# Editing a nanobody against a bacterial thioredoxin domain-containing protein

The target is a bacterial thioredoxin domain-containing protein: MKAPLFELPYLDRDELFKLEDVIGEKVVILTFWVSWCPDCSRDMPKKEQFYKTMRHDNIEMLTINVPGRERDEGEAEKFQDQFLTQPTLKDRGTEVYDLFECESVPTTVVIDLEGNIVGKFGDQDDFVEVIKIVGDYFPAR

The starting nanobody, numbered sequentially along its chain: QVQLQESGGGLVQAGGSLRLSCAASGSILNVWLITWYRQAPGKQREWVATMLDTGLIFYASSVEGRFTLSRDNAKNTVYLQMNSLKPEDTAVYYCNLYKFGEDYWGQGTQVTVSS

In silico complex, binder last:
Amino acid sequence: MKAPLFELPYLDRDELFKLEDVIGEKVVILTFWVSWCPDCSRDMPKKEQFYKTMRHDNIEMLTINVPGRERDEGEAEKFQDQFLTQPTLKDRGTEVYDLFECESVPTTVVIDLEGNIVGKFGDQDDFVEVIKIVGDYFPAR
Amino acid sequence: QVQLQESGGGLVQAGGSLRLSCAASGSILNVWLITWYRQAPGKQREWVATMLDTGLIFYASSVEGRFTLSRDNAKNTVYLQMNSLKPEDTAVYYCNLYKFGEDYWGQGTQVTVSS
């Protein structure tokens, strides 16, 4: 299944990210989240640790805040300041969230080098399953 | 292929400690993931902890702060130190190596925590 293409601004700066610019060059990991979600607060530190240690030339790892599901203004930015060094994008309401057919937060999507969705993980999935599927698409070691 | 042998299980009182070992028949230096799982009777297998090839370690929330994963590369052995054990930790514990898209499993070691 081909990942839908999208363009989104970064949460903290006036710049656009375009998914089509990284397809074919890197495996992409997207995490959809909102600031009030306890599972997101529990989930994101592990992903941040992975992000800080991973090989960045093979993986594009980003988060997407979903404003249409946020409760209070400014809380997404506080969450970013507290928890995230990953690049963070700002959805348009729930536009990209809905395009990826997300059913919950956090939702993690893995996109391979051909632009196919090869994994979509919810709050019921262990983090190890995300990193196993990512490892299947690395160059031979 | 790599063969794995777990050991160190047994019966222990709640609040006690055990150290599980997983001895590999070959080098563990090039393994992508080293993982412990556990399975209690009648339940699905549960992820416990994983170490990446970079040395980064992740724990399930149910064991974080109580369990410590480590390895000894010279002995090709992985350890799971289990402290502050609870009856809910009772299970067969399995060592797993994940390498080039393939899983290698041990036979498991029984841990029983009495109340």
């Amino acid at each position: 299944m081909k990942a839908p293409l999208f363009e989104l601004p970064y949460l903290d700066r006036d710049e656009l990210f375009k998914l089509e610019d990284v397809i074919g060059e890197k495996v992409v990991i997207l995490t959809f989240w909102v600031s009030w979600c306890p599972d997101c607060s529990r989930d994101m530190p592990k992903k941040e640790q992975f992000y800080k240690t991973m090989r960045h030339d093979n993986i594009e790892m980003l988060t997407i805040n979903v404003p249409g599901r946020e409760r209070d203004e400014g809380e997404a930015e506080k969450f970013q300041d507290q928890f995230l060094t990953q690049p963070t994008l700002k959805d348009r309401g729930t536009e990209v969230y809905d395009l990826f057919e997300c059913e919950s937060v956090p939702t993690t999507v893995v996109i391979d080098l051909e632009g196919n969705i090869v994994g979509k993980f919810g709050d019921q999935d262990d983090f190890v399953e995300v990193i196993k599927i990512v490892g299947d698409y690395f160059p031979a070691r | 292929q790599v063969q794995l042998q777990e050991s160190g299980g047994g019966l222990v009182q709640a609040g006690g400690s055990l150290r599980l070992s997983c001895a590999a028949s070959g080098s563990i230096l090039n393994v992508w993931l080293i993982t412990w799982y556990r399975q209690a009777p009648g339940k699905q297998r549960e992820w416990v902890a994983t170490m990446l090839d970079t040395g980064l370690i992740f724990y399930a929330s149910s064991v974080e702060g109580r369990f410590t994963l480590s390895r000894d590369n010279a002995k090709n052995t992985v350890y799971l130190q289990m402290n502050s054990l609870k009856p809910e930790d009772t299970a067969v514990y399995y060592c797993n190596l994940y390498k080039f898209g393939e899983d290698y499993w041990g036979q498991g070691t029984q841990v029983t925590v009495s109340s």

All structures and binding effects described here are predicted by computation, and none has been measured.

Round 1. L33M/L52F changes two binder leucines: Leu33 in CDR1, which rests against target Ile131 and Lys132, and Leu52 in CDR2, which touches target Phe50. The modelled interaction gets weaker, so the starting nanobody remains the working design. Met33 keeps only Lys132, while Phe52 adds Ile131. Despite new contacts elsewhere, binder Trp32 loses its hydrogen bond to the target's Ile131 backbone, which may be the costlier change.

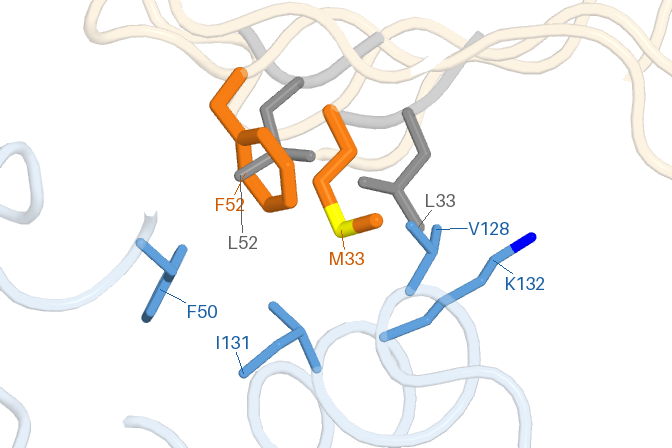
L33M/L52F, with old side chains in gray, new ones in orange, and target Phe50, Val128, Ile131 and Lys132 in blue. Each close-up shows one of several predicted models, with close polar atoms joined by dashes; only those that persist from model to model count as bonds in the text.

Round 2. T54Q/Y98E replaces CDR2's Thr54, which grazes target Thr53, and CDR3's Tyr98, which lies against target Lys132 and hydrogen-bonds to target Asp136. The pair is predicted to diminish binding and is dropped. Neither new side chain can be placed reliably, so repulsion between Glu98 and Asp136 is only a guess.

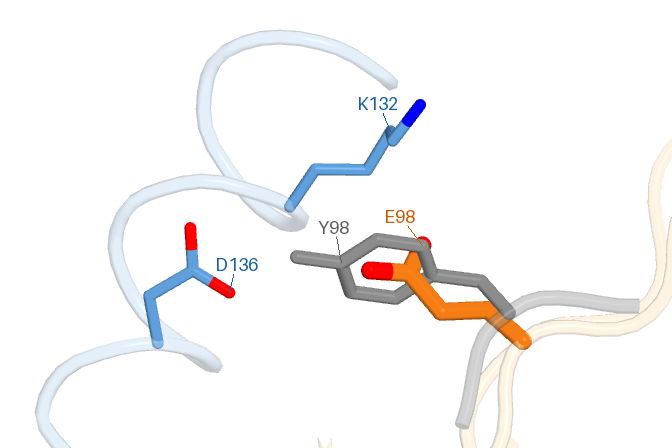
Y98E laid onto the working design's pose, beside target Lys132 and Asp136.

Round 3. Y98F removes just the hydroxyl from binder Tyr98, the partner of target Lys132 and Asp136. The modelled interaction weakens, and tyrosine stays. Phe98 still touches Lys132, but the hydrogen bond to Asp136 is gone, as is binder Trp32's bond to the target backbone. The hydroxyl appears to matter beyond the ring's packing.

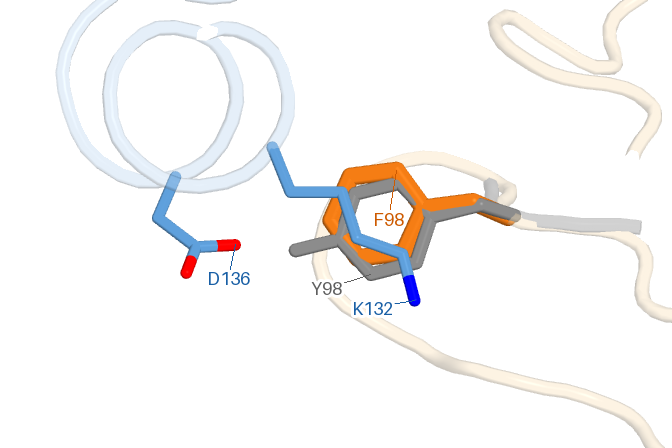
Y98F with target Lys132 and Asp136.

Round 4. L52F/F58I alters two CDR2 residues: Leu52, on target Phe50, and Phe58, which spans target Lys46, Gln49, Phe50 and Phe127. Predicted binding diminishes, and neither edit is kept. Phe52 holds Phe50, but Ile58 reaches only Gln49. New hydrogen bonds to target Lys132 seem not to repay this lost packing and another loss of binder Trp32's hydrogen bond.

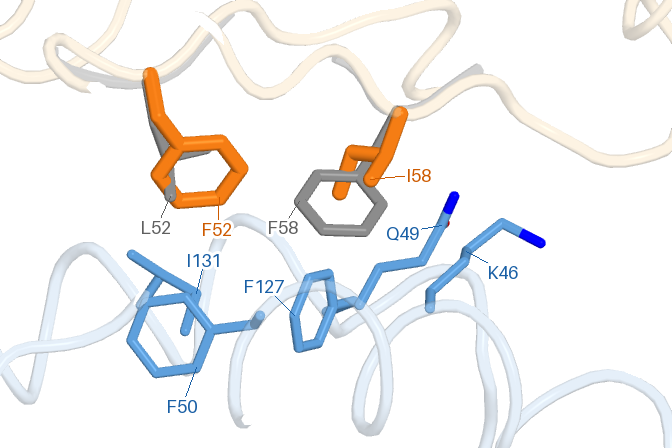
L52F/F58I among target Lys46, Gln49, Phe50, Phe127 and Ile131.

Round 5. Y59A/Y98L exchanges CDR2's Tyr59, in faint contact with target Lys46, and binder Tyr98, on target Lys132 and Asp136. The modelled interaction gets weaker, leaving the working design unchanged. The variant's pose is too uncertain to explain why, though leucine cannot supply the hydrogen bond that tyrosine gives Asp136.

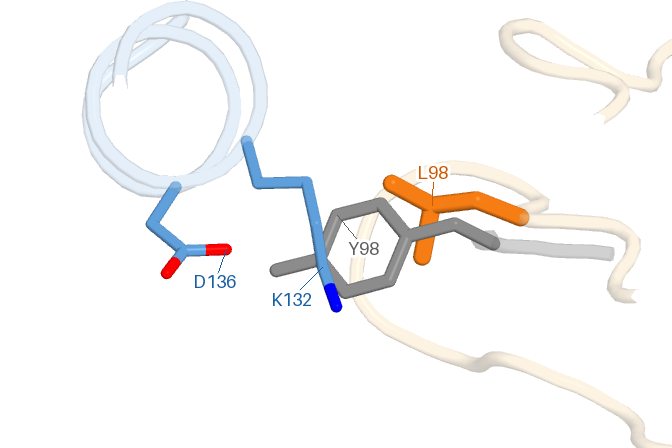
Y98L overlaid on the working design's pose, with target Lys132 and Asp136.

Round 6. L52W puts tryptophan where binder Leu52 meets target Phe50. This edit is predicted to diminish binding and is set aside. No dependable pose emerges, but together with the two Phe52 variants, the result suggests that this site suits leucine better than an aromatic ring.

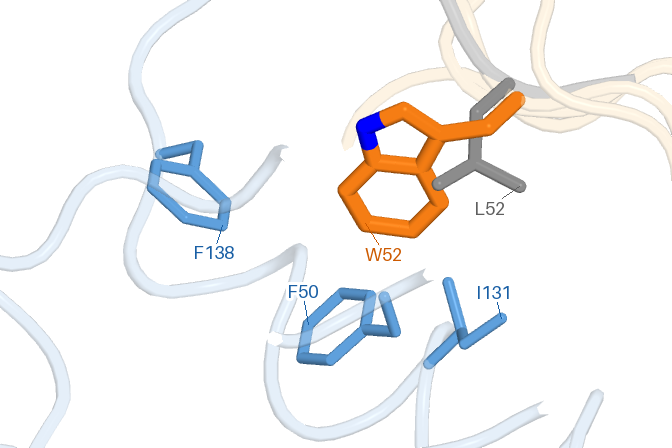
L52W near target Phe50, Ile131 and Phe138.

Round 7. F58L/F100M replaces binder Phe58, on target Lys46, Gln49, Phe50 and Phe127, and CDR3's Phe100, which only brushes target Arg141. The modelled interaction gets stronger, and both edits enter the working design. Leu58 retains all those partners except Phe50, which binder Leu56 picks up, while Met100 makes no lasting contact. Leucine, branching farther from the backbone, may fit here better than isoleucine, but neither edit can be credited alone.

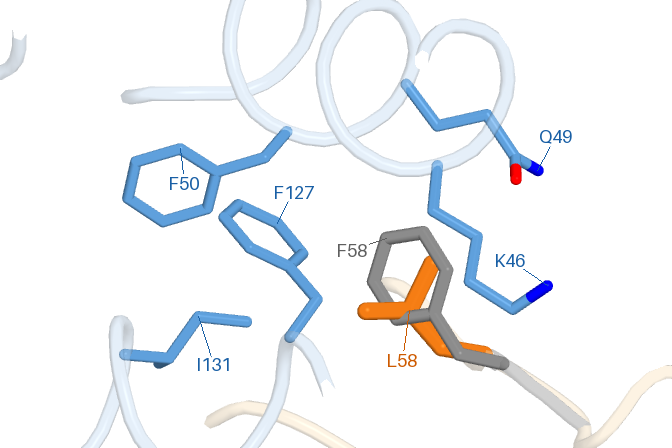
F58L among target Lys46, Gln49, Phe50, Phe127 and Ile131.

Round 8. T50L changes CDR2's Thr50, which sits against target Val128. It is predicted to boost binding and is carried forward. Leu50 meets target Ile131 instead. Binder Trp32 gains target Val134 and binder Leu56 gains target Thr53, although contacts with target Asp126 and Lys46 lapse. A larger, nonpolar side chain probably matches this hydrophobic helix face better than threonine does.

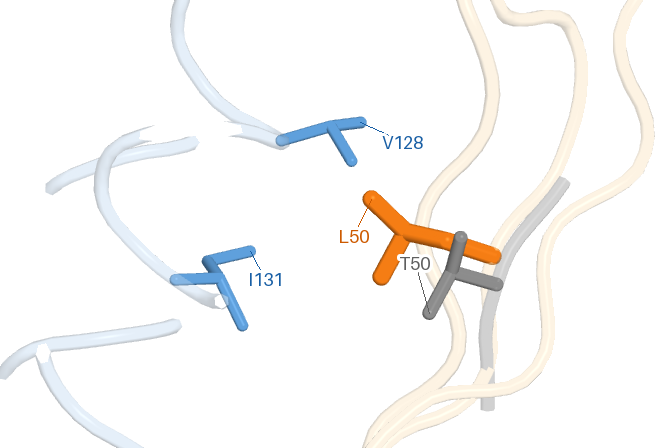
T50L beside target Val128 and Ile131.

Round 9. G101N adds a side chain to CDR3's Gly101, which scarcely reaches target Asp136. Predicted binding is essentially unchanged, so glycine stays. Asn101 does settle against Asp136, but an added contact need not bring a net gain, perhaps because polar groups must shed water to meet.

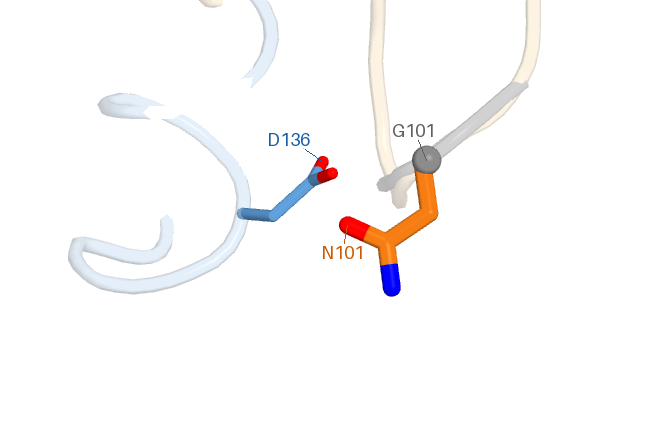
G101N next to target Asp136.

Round 10. L56Y replaces CDR2's Leu56, nestled among target Gln49, Phe50 and Thr53. The modelled interaction gets much weaker, and leucine is retained. Tyr56 touches only Thr53, suggesting that its long, rigid ring cannot occupy the space that leucine fills.

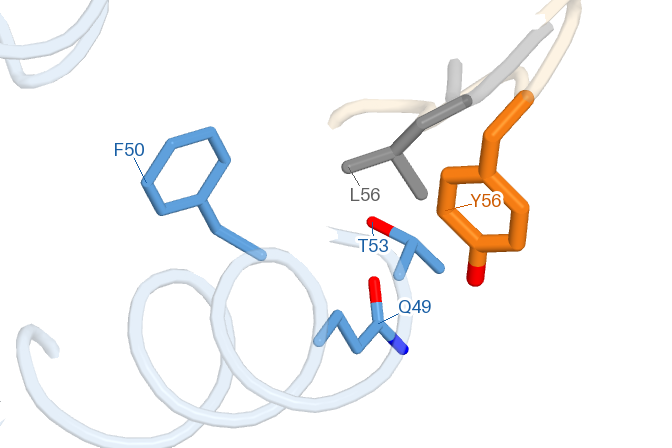
L56Y with target Gln49, Phe50 and Thr53.

Round 11. D53F/K99E changes CDR2's Asp53, which grazes target Arg141, and CDR3's Lys99, which has no consistent target partner. The pair is predicted to boost binding and joins the working design. Phe53 lies against target Phe138 and Arg141, and Glu99 forms a salt bridge with that arginine. Binder Asn30 and Trp32 also engage it, and framework Tyr37 hydrogen-bonds to target Lys132, while binder Leu52 leaves target Ile131. Arginine offers both a flat face for a ring and a positive charge for a carboxylate, so either edit or both could contribute.

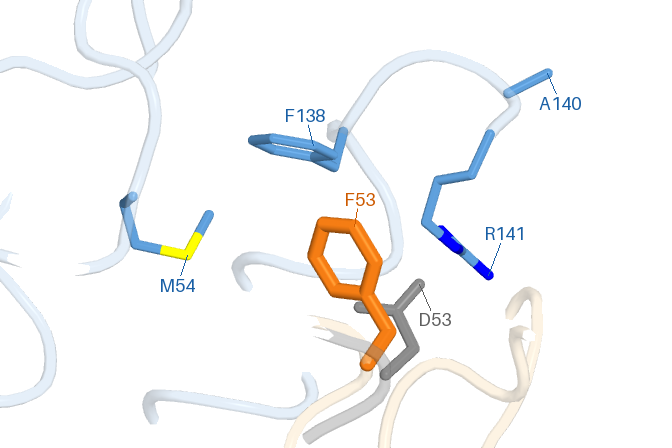
D53F near target Met54, Phe138, Ala140 and Arg141.

Round 12. L50K introduces a positive charge where binder Leu50 touches target Ile131. Predicted binding diminishes sharply, and Leu50 stays. The lysine's position is unresolved, but burying a charge against a hydrophobic surface is a likely penalty.

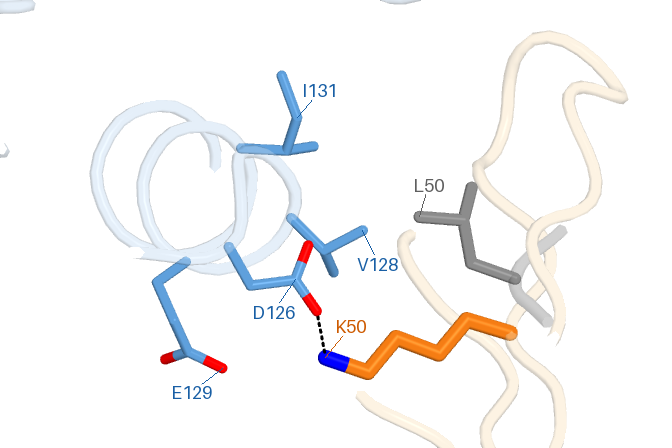
L50K with target Asp126, Val128, Glu129 and Ile131.

Round 13. N30T alters CDR1's Asn30, whose backbone hydrogen-bonds to target Arg141. The modelled interaction holds about level, and the working design keeps asparagine. Thr30 only skims Arg141, so that hydrogen bond seems to contribute little.

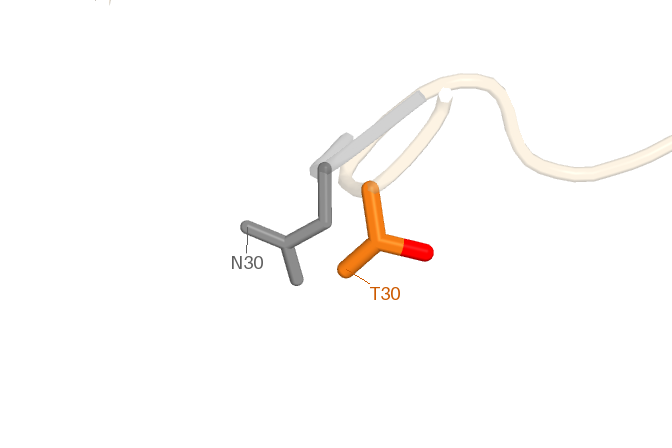
N30T, with no target residue near enough to be drawn.

Round 14. N96D/Y98K edits CDR3 at Asn96, marginally in touch with target Lys132, and at Tyr98, on target Lys132 and Asp136. The modelled interaction becomes far weaker, and both edits are discarded. Asp96 forms a salt bridge with Lys132, but Lys98 loses Asp136, and binder Trp32 loses target Met54 and its bond to the Ile131 backbone. These losses plausibly outweigh the new charge pair.

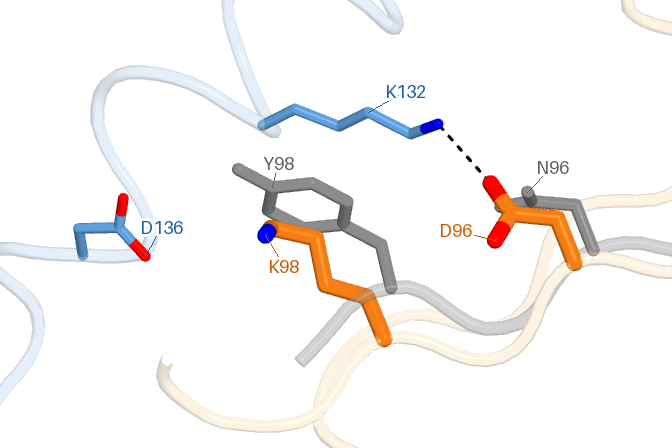
N96D/Y98K beside target Lys132 and Asp136.

Round 15. L33I/L50M swaps binder Leu33, on target Ile131 and Lys132, and binder Leu50, also on Ile131. The pair is predicted to diminish binding greatly, so both leucines remain. Ile33 keeps its partners and adds target Val128, while Met50 shifts from Ile131 to Val128. Binder Trp32 loses target Met54, and binder Tyr37 its bond to Lys132. Exact shape may matter here, though the contacts hardly explain so large a drop.

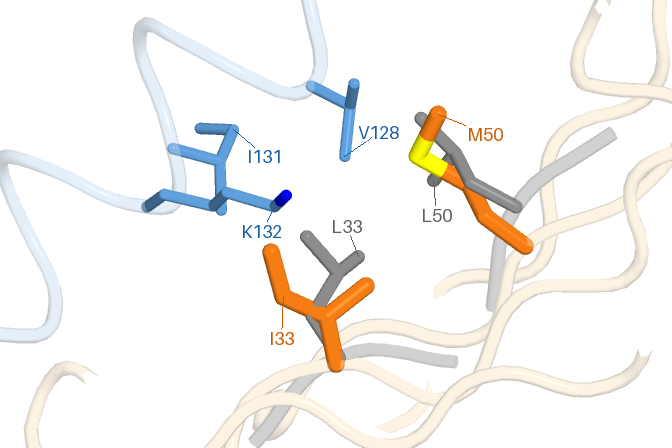
L33I/L50M with target Val128, Ile131 and Lys132.

Round 16. T54G/Y98R replaces binder Thr54, now hydrogen-bonded to target Thr53, and binder Tyr98, on target Lys132 and Asp136. A much weaker modelled interaction follows, and the working design stands. Gly54 has no stable contact. Arg98 makes a salt bridge with Asp136 but brings its positive charge close to Lys132, and framework Trp47 slips from target Gln124 and Asp125 to Asp126. Repulsion and lost hydrogen bonds may both count.

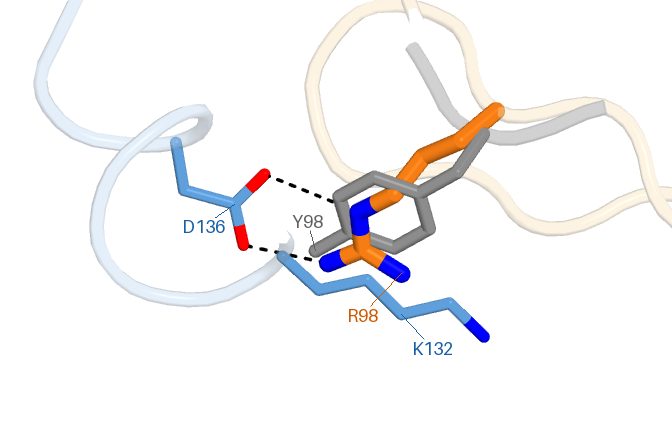
Y98R next to target Lys132 and Asp136.

Round 17. F53D/E99I changes binder Phe53, against target Phe138 and Arg141, and binder Glu99, salt-bridged to Arg141. Predicted binding diminishes, and the edits are not adopted. Neither new residue holds on to the target, and binder Trp32 loses target Met54 and Phe138. This supports the value of the contacts around Arg141 without separating the two positions.

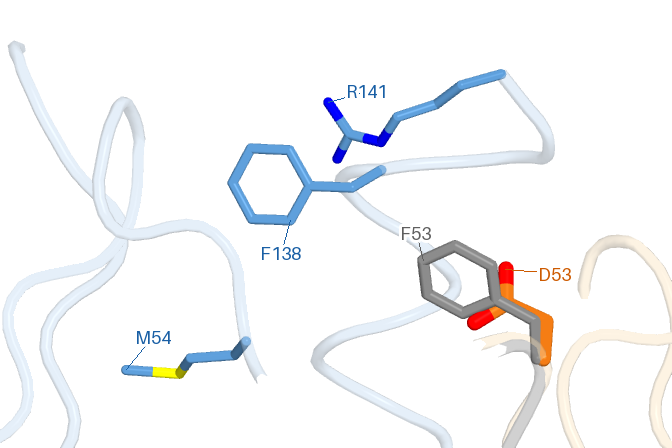
F53D near target Met54, Phe138 and Arg141.

Round 18. L56N/Y98W replaces binder Leu56, now on target Gln49 and Thr53, and binder Tyr98, on target Lys132 and Asp136. The modelled interaction gets far weaker, and neither edit is kept. Trp98 preserves tyrosine's contacts and adds a hydrogen bond to the Lys132 backbone. Asn56 loses Gln49, and binder Trp47 again trades target Gln124 and Asp125 for Asp126. That casts suspicion on L56N, although tryptophan's bulk could also be responsible.

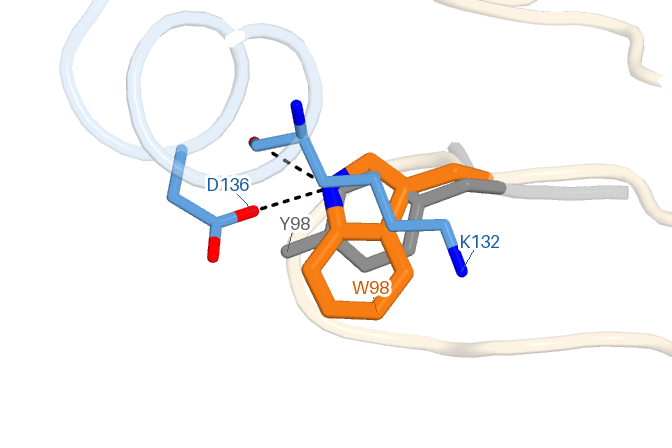
Y98W with target Lys132 and Asp136.

The best design overall is the working design from round 11, which carries T50L/D53F/F58L/K99E/F100M. Its modelled interaction is much stronger than the starting nanobody's, and its interface is predicted with confidence.

Its sequence is: QVQLQESGGGLVQAGGSLRLSCAASGSILNVWLITWYRQAPGKQREWVALMLFTGLILYASSVEGRFTLSRDNAKNTVYLQMNSLKPEDTAVYYCNLYEMGEDYWGQGTQVTVSS

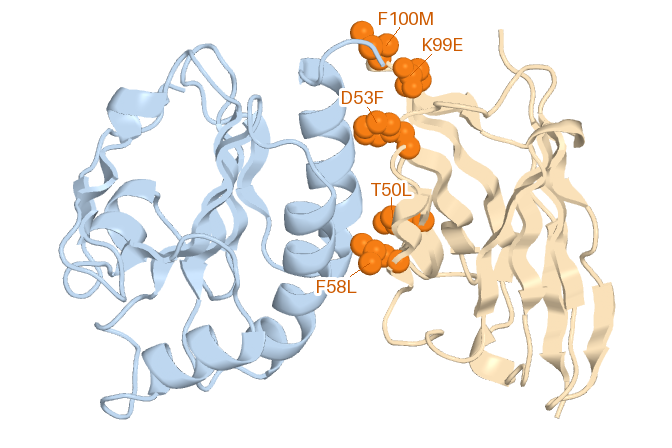
The whole final complex, with the target pale blue, the binder pale orange, and side chains that differ from the start as orange spheres.

Against this target, the predictions favor a closely fitted hydrophobic center. Binder Trp32 covers the target surface from Ile131 to Phe138 and hydrogen-bonds to the Ile131 backbone. It is never edited, but several variants with weaker predicted binding disturb it. Leucines at binder positions 33 and 50 meet Ile131, while those at 52, 56 and 58 cover target Gln49, Phe50, Thr53 and Phe127. Leu50 is the only gain traced to a single edit.

Around that center, the predictions favor binder Tyr98, with its ring on target Lys132 and its hydroxyl on target Asp136, and binder Phe53 together with Glu99 around target Arg141. Binder Tyr37 and Asp103 also hold Lys132, and binder Trp47 rests on target Val128, though these positions are untested. Binder positions 30 and 101 tolerate the one edit tried at each.

The predictions argue against lysine at binder position 50, aromatic rings at 52 or 56, and replacing Tyr98, although only Y98F tests that position alone. Even conservative swaps among the leucines deserve caution, and a new salt bridge or hydrogen bond is unlikely to boost predicted binding if it costs the contacts already in place.